Substitutions in a minibinder against a Roadblock/LAMTOR2 domain

The starting design is a 77-residue minibinder with a long opening loop and three helices, set against a Roadblock/LAMTOR2 domain-containing protein from a Xanthomonadales bacterium. All structures and binding effects here are computed predictions, not measurements.

Target sequence: MSEKDLLVELKRVLNDYLGNVSSTESVFIATLDGHLLLDRSRFEHPLGQVSPMAGSVLGISETLASQLLKQTLQDNIVIMDKNILGLFKVQDKEDSLFFGVICDRLVNLGKMITFAKITTKEINKVLDEQNLM

Starting binder sequence: NEYDEYESKGDDGLYSIEEAEEIMDSHVESSLSAGISKKTIIKRLKGLVKILAALIPPSQRKKLIEIYNRLKKELEQ

Backbone model:
Amino acid sequence: MSEKDLLVELKRVLNDYLGNVSSTESVFIATLDGHLLLDRSRFEHPLGQVSPMAGSVLGISETLASQLLKQTLQDNIVIMDKNILGLFKVQDKEDSLFFGVICDRLVNLGKMITFAKITTKEINKVLDEQNLM
Amino acid sequence: NEYDEYESKGDDGLYSIEEAEEIMDSHVESSLSAGISKKTIIKRLKGLVKILAALIPPSQRKKLIEIYNRLKKELEQ
């Protein structure tokens, strides 16, 4: 069995996003129902309150996509006056997690999304490498 | 690099087993209230166990799986 420190690996994955997208203010991993699990920040944000509300935004967006527009929700981008919030489903086999990002409003959106997709794959890879059973 | 090196000790988790159990219980309860199918709840619970196993002390992972199995059995009734 691996003696890997999976927590350290997950923290490194989050720090890599912060390094790759320099205008990032916060990153976090949460459950789809909004329970904050792990985070890293350059600037203080109230992530304990953001995460549950972000879960609700994802849930409503999923309903809109699947039930009204007959499509599969991929990601959710919330553009505000000072920040952009990105909500990216981790796409684990169990469909249980999302990766949240808060960037400065002027972030290159393509870069933000591209590295978020890389990050969700890396999170998935770390979690799949453990052998619980 | 503005972020410090993470501690690589690994023996201490970010969450206790008790906190992880509370998260699992909350997932089940909120999901049932939202009308999510028991099959989907169990599927997502398995995913939650995978990340919680990374966040709790490694010595507690077996107990985490025991909690999962108990909740799964309750949901399958």
């Amino acid at each position: 069995m691996s003696e890997k420190d999976l927590l350290v690996e997950l923290k490194r994955v989050l720090n890599d996003y912060l390094g790759n997208v320099s205008s990032t203010e916060s990153v976090f991993i949460a459950t789809l129902d909004g329970h904050l699990l792990l985070d890293r920040s350059r600037f203080e944000h109230p992530l304990g309150q953001v995460s549950p509300m972000a879960g609700s935004v994802l849930g409503i967006s999923e309903t809109l996509a699947s039930q009204l527009l007959k499509q599969t929700l991929q990601d959710n981008i919330v553009i505000m006056d000072k920040n952009i919030l990105g909500l990216f489903k981790v796409q684990d086999k169990e469909d249980s997690l999302f990766f949240g990002v808060i960037c400065d409003r002027l972030v290159n959106l393509g870069k933000m999304i591209t590295f978020a997709k890389i990050t969700t794959k890396e999170i998935n890879k770390v979690l799949d490498e453990q052998n619980l059973m | 690099n503005e972020y410090d090196e993470y501690e690589s000790k690994g023996d201490d988790g970010l969450y206790s087993i008790e906190e992880a159990e509370e998260i699992m219980d909350s997932h089940v309860e909120s999901s049932l209230s939202a009308g999510i199918s028991k099959k989907t709840i169990i599927k997502r619970l398995k995913g939650l166990v995978k990340i919680l196993a990374a966040l709790i002390p490694p010595s507690q992972r077996k107990k985490l799986i025991e909690i999962y199995n108990r909740l799964k059995k309750e949901l399958e009734q």

The binder's second helix lays I51, A54 and L55 on a patch of target leucines, L6, L37, L97 and L127, while its K50 forms salt bridges with target E94 and D128. Its first helix meets target D33 and H35, and its third rests on target L132 and M133. Each trial makes substitutions in the binder and is compared with the parent, the best design so far.

Trial 1 makes Y6Q/R44I/I51F, and computed binding goes down sharply. In the parent, loop residue Y6 has no steady contact, R44 grazes the target's E94 loop, and I51 sits among target L37, L97 and L127. Phenylalanine may be too bulky there, but the variant has no reliable pose, and no substitution can be singled out.

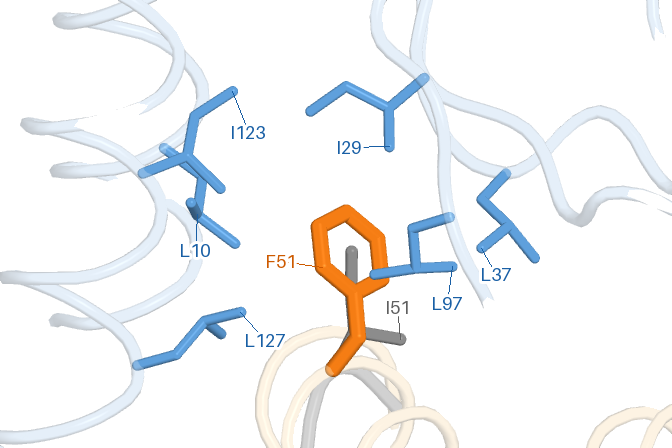
I51F near target L37, L97 and L127, with the old side chain gray, the new one orange and target residues blue. Only one of the repeated predictions is pictured each time, with dashes for its possible hydrogen bonds; only those that persist from model to model count as bonds in the text.

Trial 2, K50Q, comes out behind in the prediction. Glutamine hydrogen-bonds to target K93 and D128, but lysine's salt bridges to E94 and D128 and its packing on L127 are gone. This acidic spot seems to prefer a positive charge.

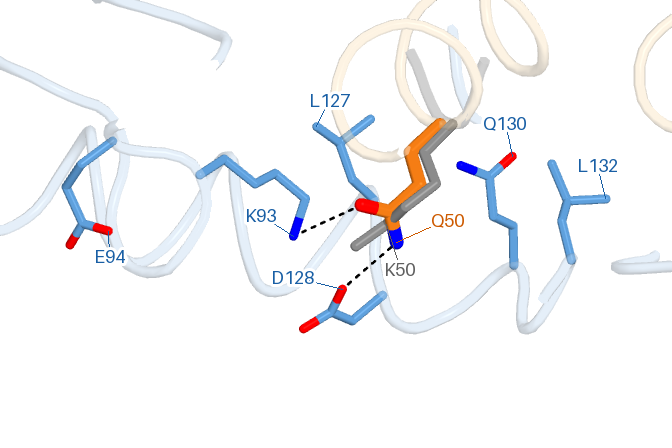
K50Q with target K93, E94, L127 and D128.

With Y3R/Y6A/L55V in trial 3, computed binding goes down. In the loop, R3 only brushes target H35, and position 6 still has no lasting contact. Valine, shorter than leucine, merely grazes target L37, where L55 packed, and the binder's K50 loses its bridge to target E94. Either loss could contribute.

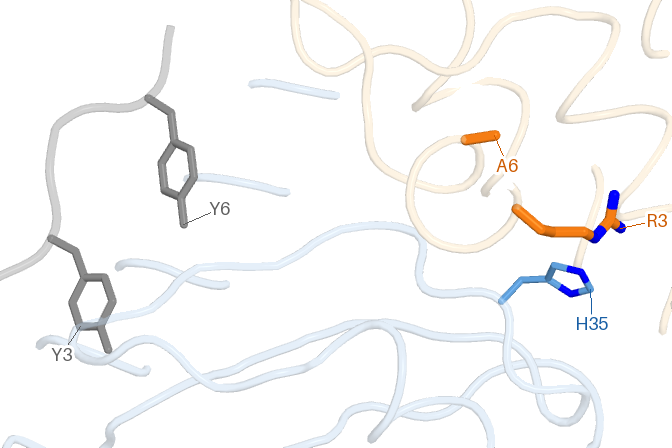
Y6A and Y3R near target H35, with the old binder laid onto the new pose.

Trial 4 tries H27F, and computed binding goes up. Histidine in the first helix hardly reaches target D33, whereas phenylalanine packs against T31, D33 and S96. The larger, nonpolar ring probably fills space left open at this target loop. H27F is carried forward.

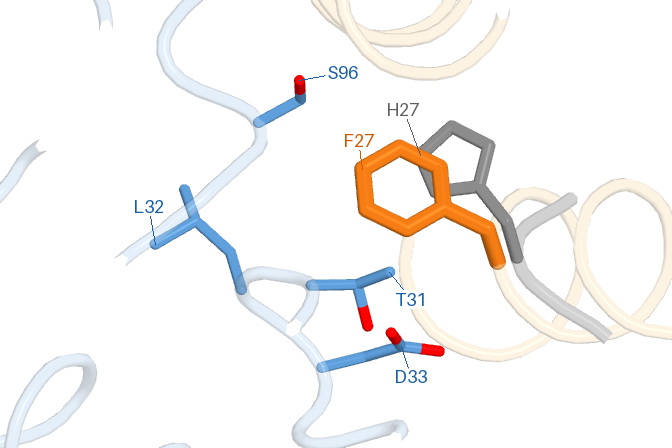
H27F with target T31, D33 and S96.

In trial 5, E2P/E5Y falls behind in the prediction. Neither loop glutamate had a steady contact. P2 makes none either, but Y5 now lies on target R40 and S41, and the binder's Y6 joins it at S41 and R42. These added contacts do not explain the decline.

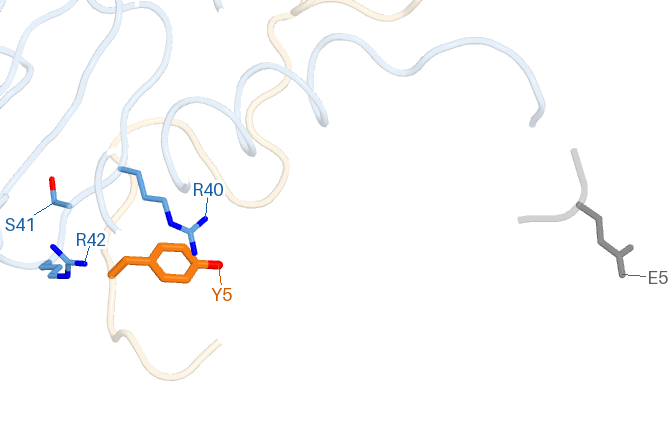
E5Y near target R40, S41 and R42, with the old binder laid onto the new pose.

Computed binding goes down with I23V in trial 6. Both side chains pack from the first helix onto target H35, but valine is one carbon smaller and may fill the space less snugly.

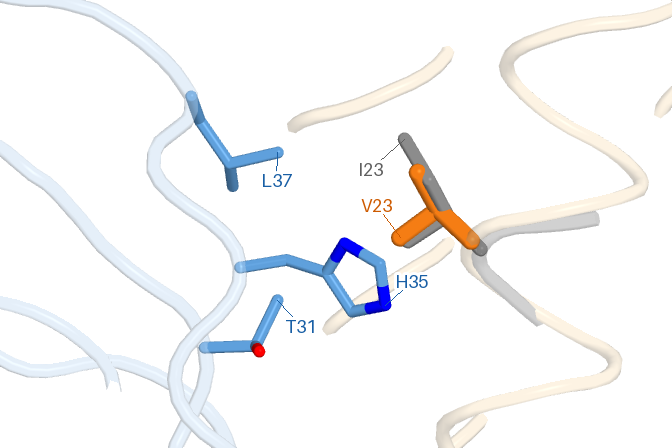
I23V with target T31, H35 and L37.

Trial 7 combines D4N/L48V/A54I and comes out ahead in the prediction. In the second helix, alanine at 54 reached only target L6, while isoleucine spans L6, L7 and L10. Position 48 trades a backbone hydrogen bond to target S96 for packing on T31, and loop position 4 stays free. Fuller coverage of the leucines is a plausible cause, though it is not tested alone. All three substitutions enter the parent.

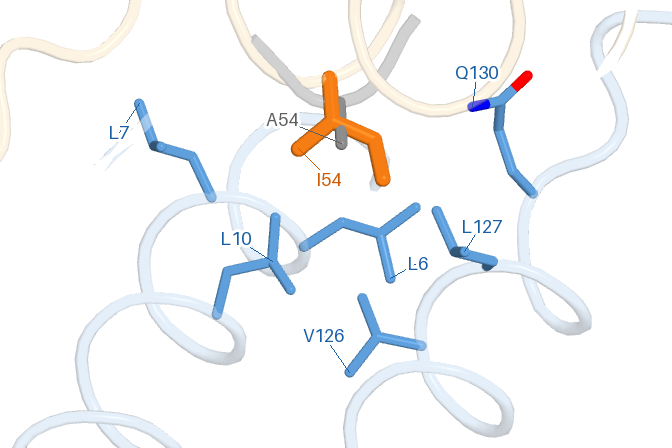
A54I with target L6, L7 and L10.

For trial 8, I23V/S30I, computed binding goes down. I23 touches target H35 and L37 in this parent, and valine keeps only H35. Isoleucine at 30, also in the first helix, still rests on target D33 but lacks serine's hydroxyl to hydrogen-bond with it. Since I23V was unfavorable alone, the cost of S30I is uncertain.

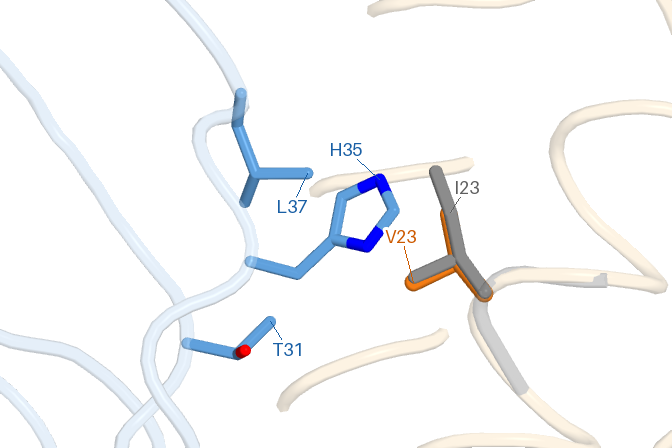
I23V with target H35 and L37.

K43Y, in trial 9, leaves computed binding about level. Lysine in the second helix packs on target E94, and tyrosine does likewise while adding K93. The lysine made no salt bridge in the parent, which may be why its charge is dispensable. The parent stays.

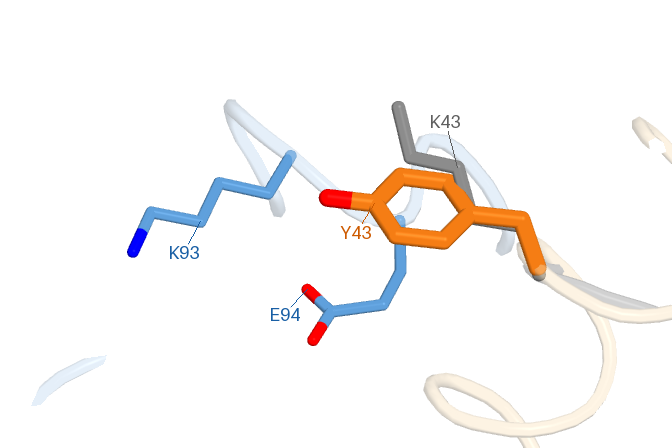
K43Y with target K93 and E94.

Trial 10 makes E7R, with little change in the prediction. Neither side chain at this loop position holds on to the target, so the reversed charge presumably has no partner to attract or repel. It is not kept.

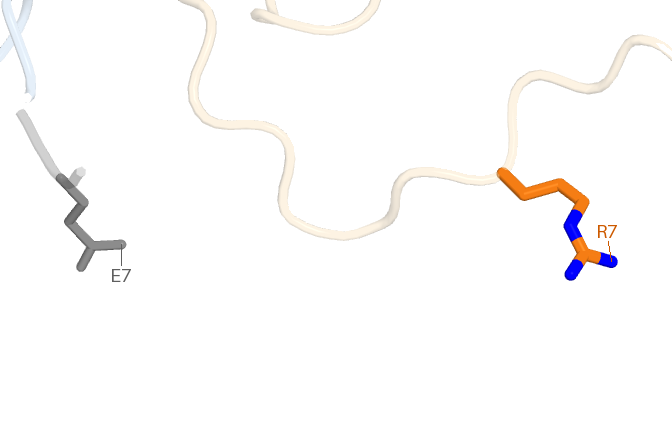
E7R, with the old binder laid onto the new pose and no target residue close enough to draw.

In trial 11, E5N/F27Y/V48I draws level with the parent in the prediction. Position 5 remains free, and isoleucine at 48 packs on target T31 as valine did. Tyrosine at 27 keeps target D33 but loses T31, while the binder's S26 gains a hydrogen bond to target H35. These small shifts may offset one another, and none is retained.

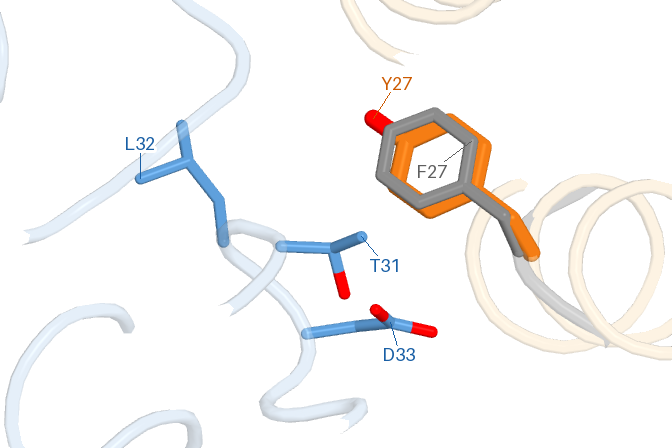
F27Y with target T31, L32 and D33.

Trial 12 brings E5W/Y6W/S30L, and computed binding goes down. The two loop positions, previously almost free, now lie on the target, W5 against L18 and R40, and W6 against S41, F43 and E44. Leucine at 30 gives up the hydrogen bond to target D33. That loss may matter, and as in trial 5, extra loop contacts bring no net predicted gain.

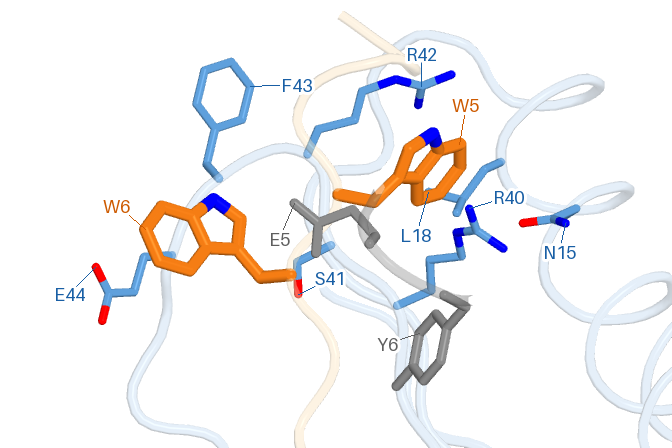
Y6W and E5W near target L18, R40, S41, F43 and E44, with the old binder laid onto the new pose.

Computed binding holds steady with S26N/L55M in trial 13. Position 26 only skims target D33 before and after. Methionine at 55 keeps leucine's packing on target L37 and adds L38, though the binder's I54 slips off target L7. A long nonpolar side chain appears to serve here either way, and the parent stands.

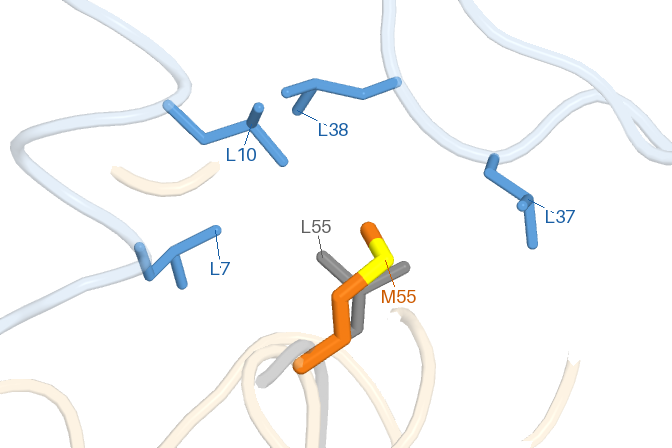
L55M with target L37 and L38.

Trial 14, K50R, comes out neither ahead nor behind in the prediction. Lysine in this parent bridges to target E94. Arginine keeps that bridge, adds one to D128 and hydrogen-bonds to the backbone of L127. Together with K50Q, this suggests that the positive charge matters more than the extra contacts. Lysine stays.

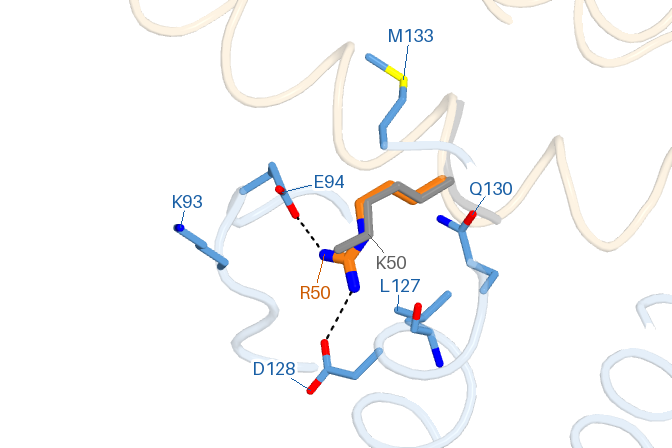
K50R with target E94, L127 and D128.

With R44I/A53V, trial 15 lands far behind in the prediction. In the parent, R44 of the second helix packs on target L32 and holds D95 by both a salt bridge and a hydrogen bond to its backbone. Isoleucine can make neither bond and touches S96 instead. Position 53 shifts from target L132 to Q130, and the binder's F27 and S30 lose contacts around target D33. Arginine may have anchored this side of the interface, although A53V could share the blame.

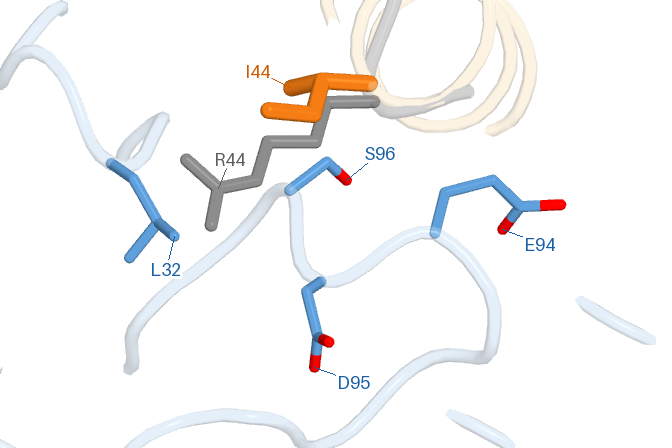
R44I with target L32, D95 and S96.

In trial 16, Y15F/V49A sends computed binding up. Loop residue 15 still packs on target L37, but without its hydroxyl it loses hydrogen bonds to the backbone of L36 and L37. Alanine at 49 touches target M133 as valine did, and the binder's K50 gains packing on target E94. The contacts offer no clear reason for the gain, and both substitutions are carried forward.

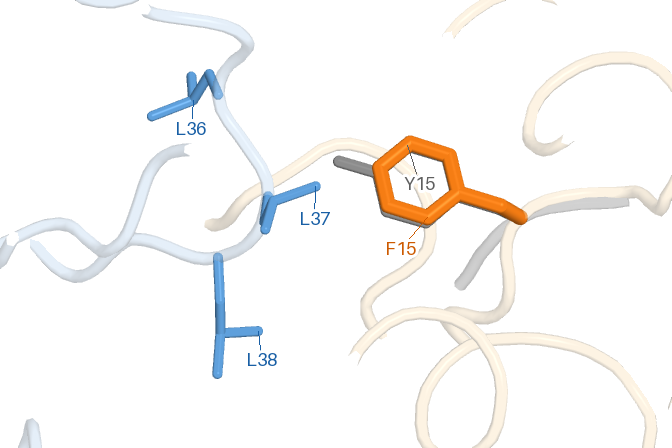
Y15F with target L36, L37 and L38.

Trial 17 makes N4E/F15W/R44Y, and computed binding goes down steeply. Position 4 remains free, and tryptophan at 15 keeps the packing on target L37 while adding a hydrogen bond to its backbone. Tyrosine at 44 rests on target D95 but loses arginine's bonds to it and the contact with L32. All three trials that replace R44 fall far behind in the prediction, which points to that residue, though none changes it alone.

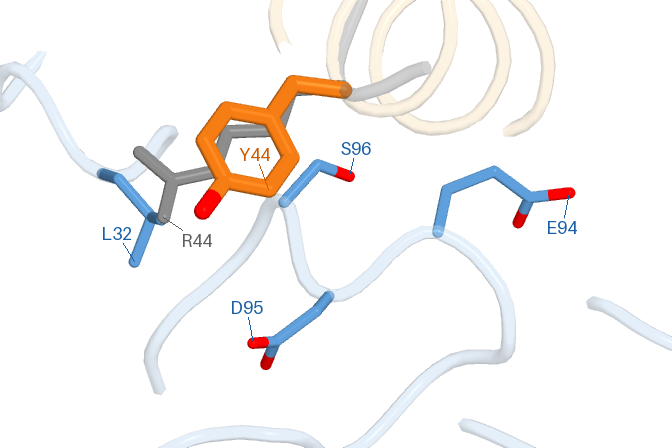
R44Y with target L32, E94 and D95.

The best design comes from trial 16 and carries D4N/Y15F/H27F/L48V/V49A/A54I. It is far ahead of the start in the prediction, with a confidently modelled interface.

Final binder sequence: NEYNEYESKGDDGLFSIEEAEEIMDSFVESSLSAGISKKTIIKRLKGVAKILAILIPPSQRKKLIEIYNRLKKELEQ

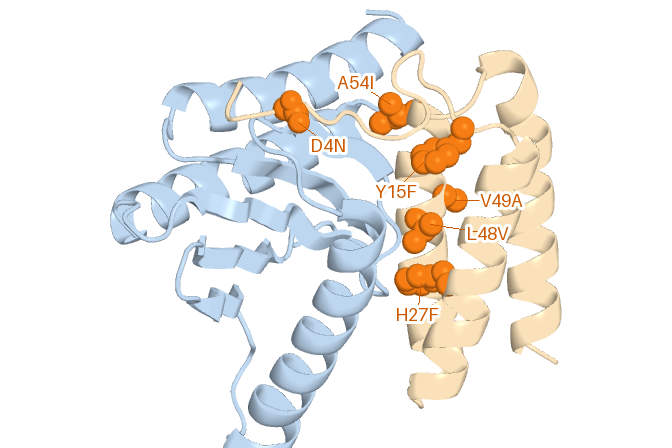
The final complex, with the target pale blue, the binder pale orange and side chains that differ from the start as orange spheres.

The predictions favor a binder that covers the target's leucine patch with nonpolar side chains: isoleucine at 51 and 54, leucine or methionine at 55, and phenylalanine at 15, though these were varied only in combinations. Along the target stretch from T31 to H35, they favor phenylalanine over histidine at 27, isoleucine over valine at 23 and, less certainly, a hydrogen-bonding serine at 30. The target's acidic E94 and D95 appear to want positive partners, lysine or arginine at binder position 50 and probably arginine at 44. The changes to avoid are removing those charges, shortening the side chain at 23 or perhaps 55, and possibly enlarging the one at 51. Aromatic additions near the start of the binder's loop make new contacts, but the designs carrying them show no predicted benefit.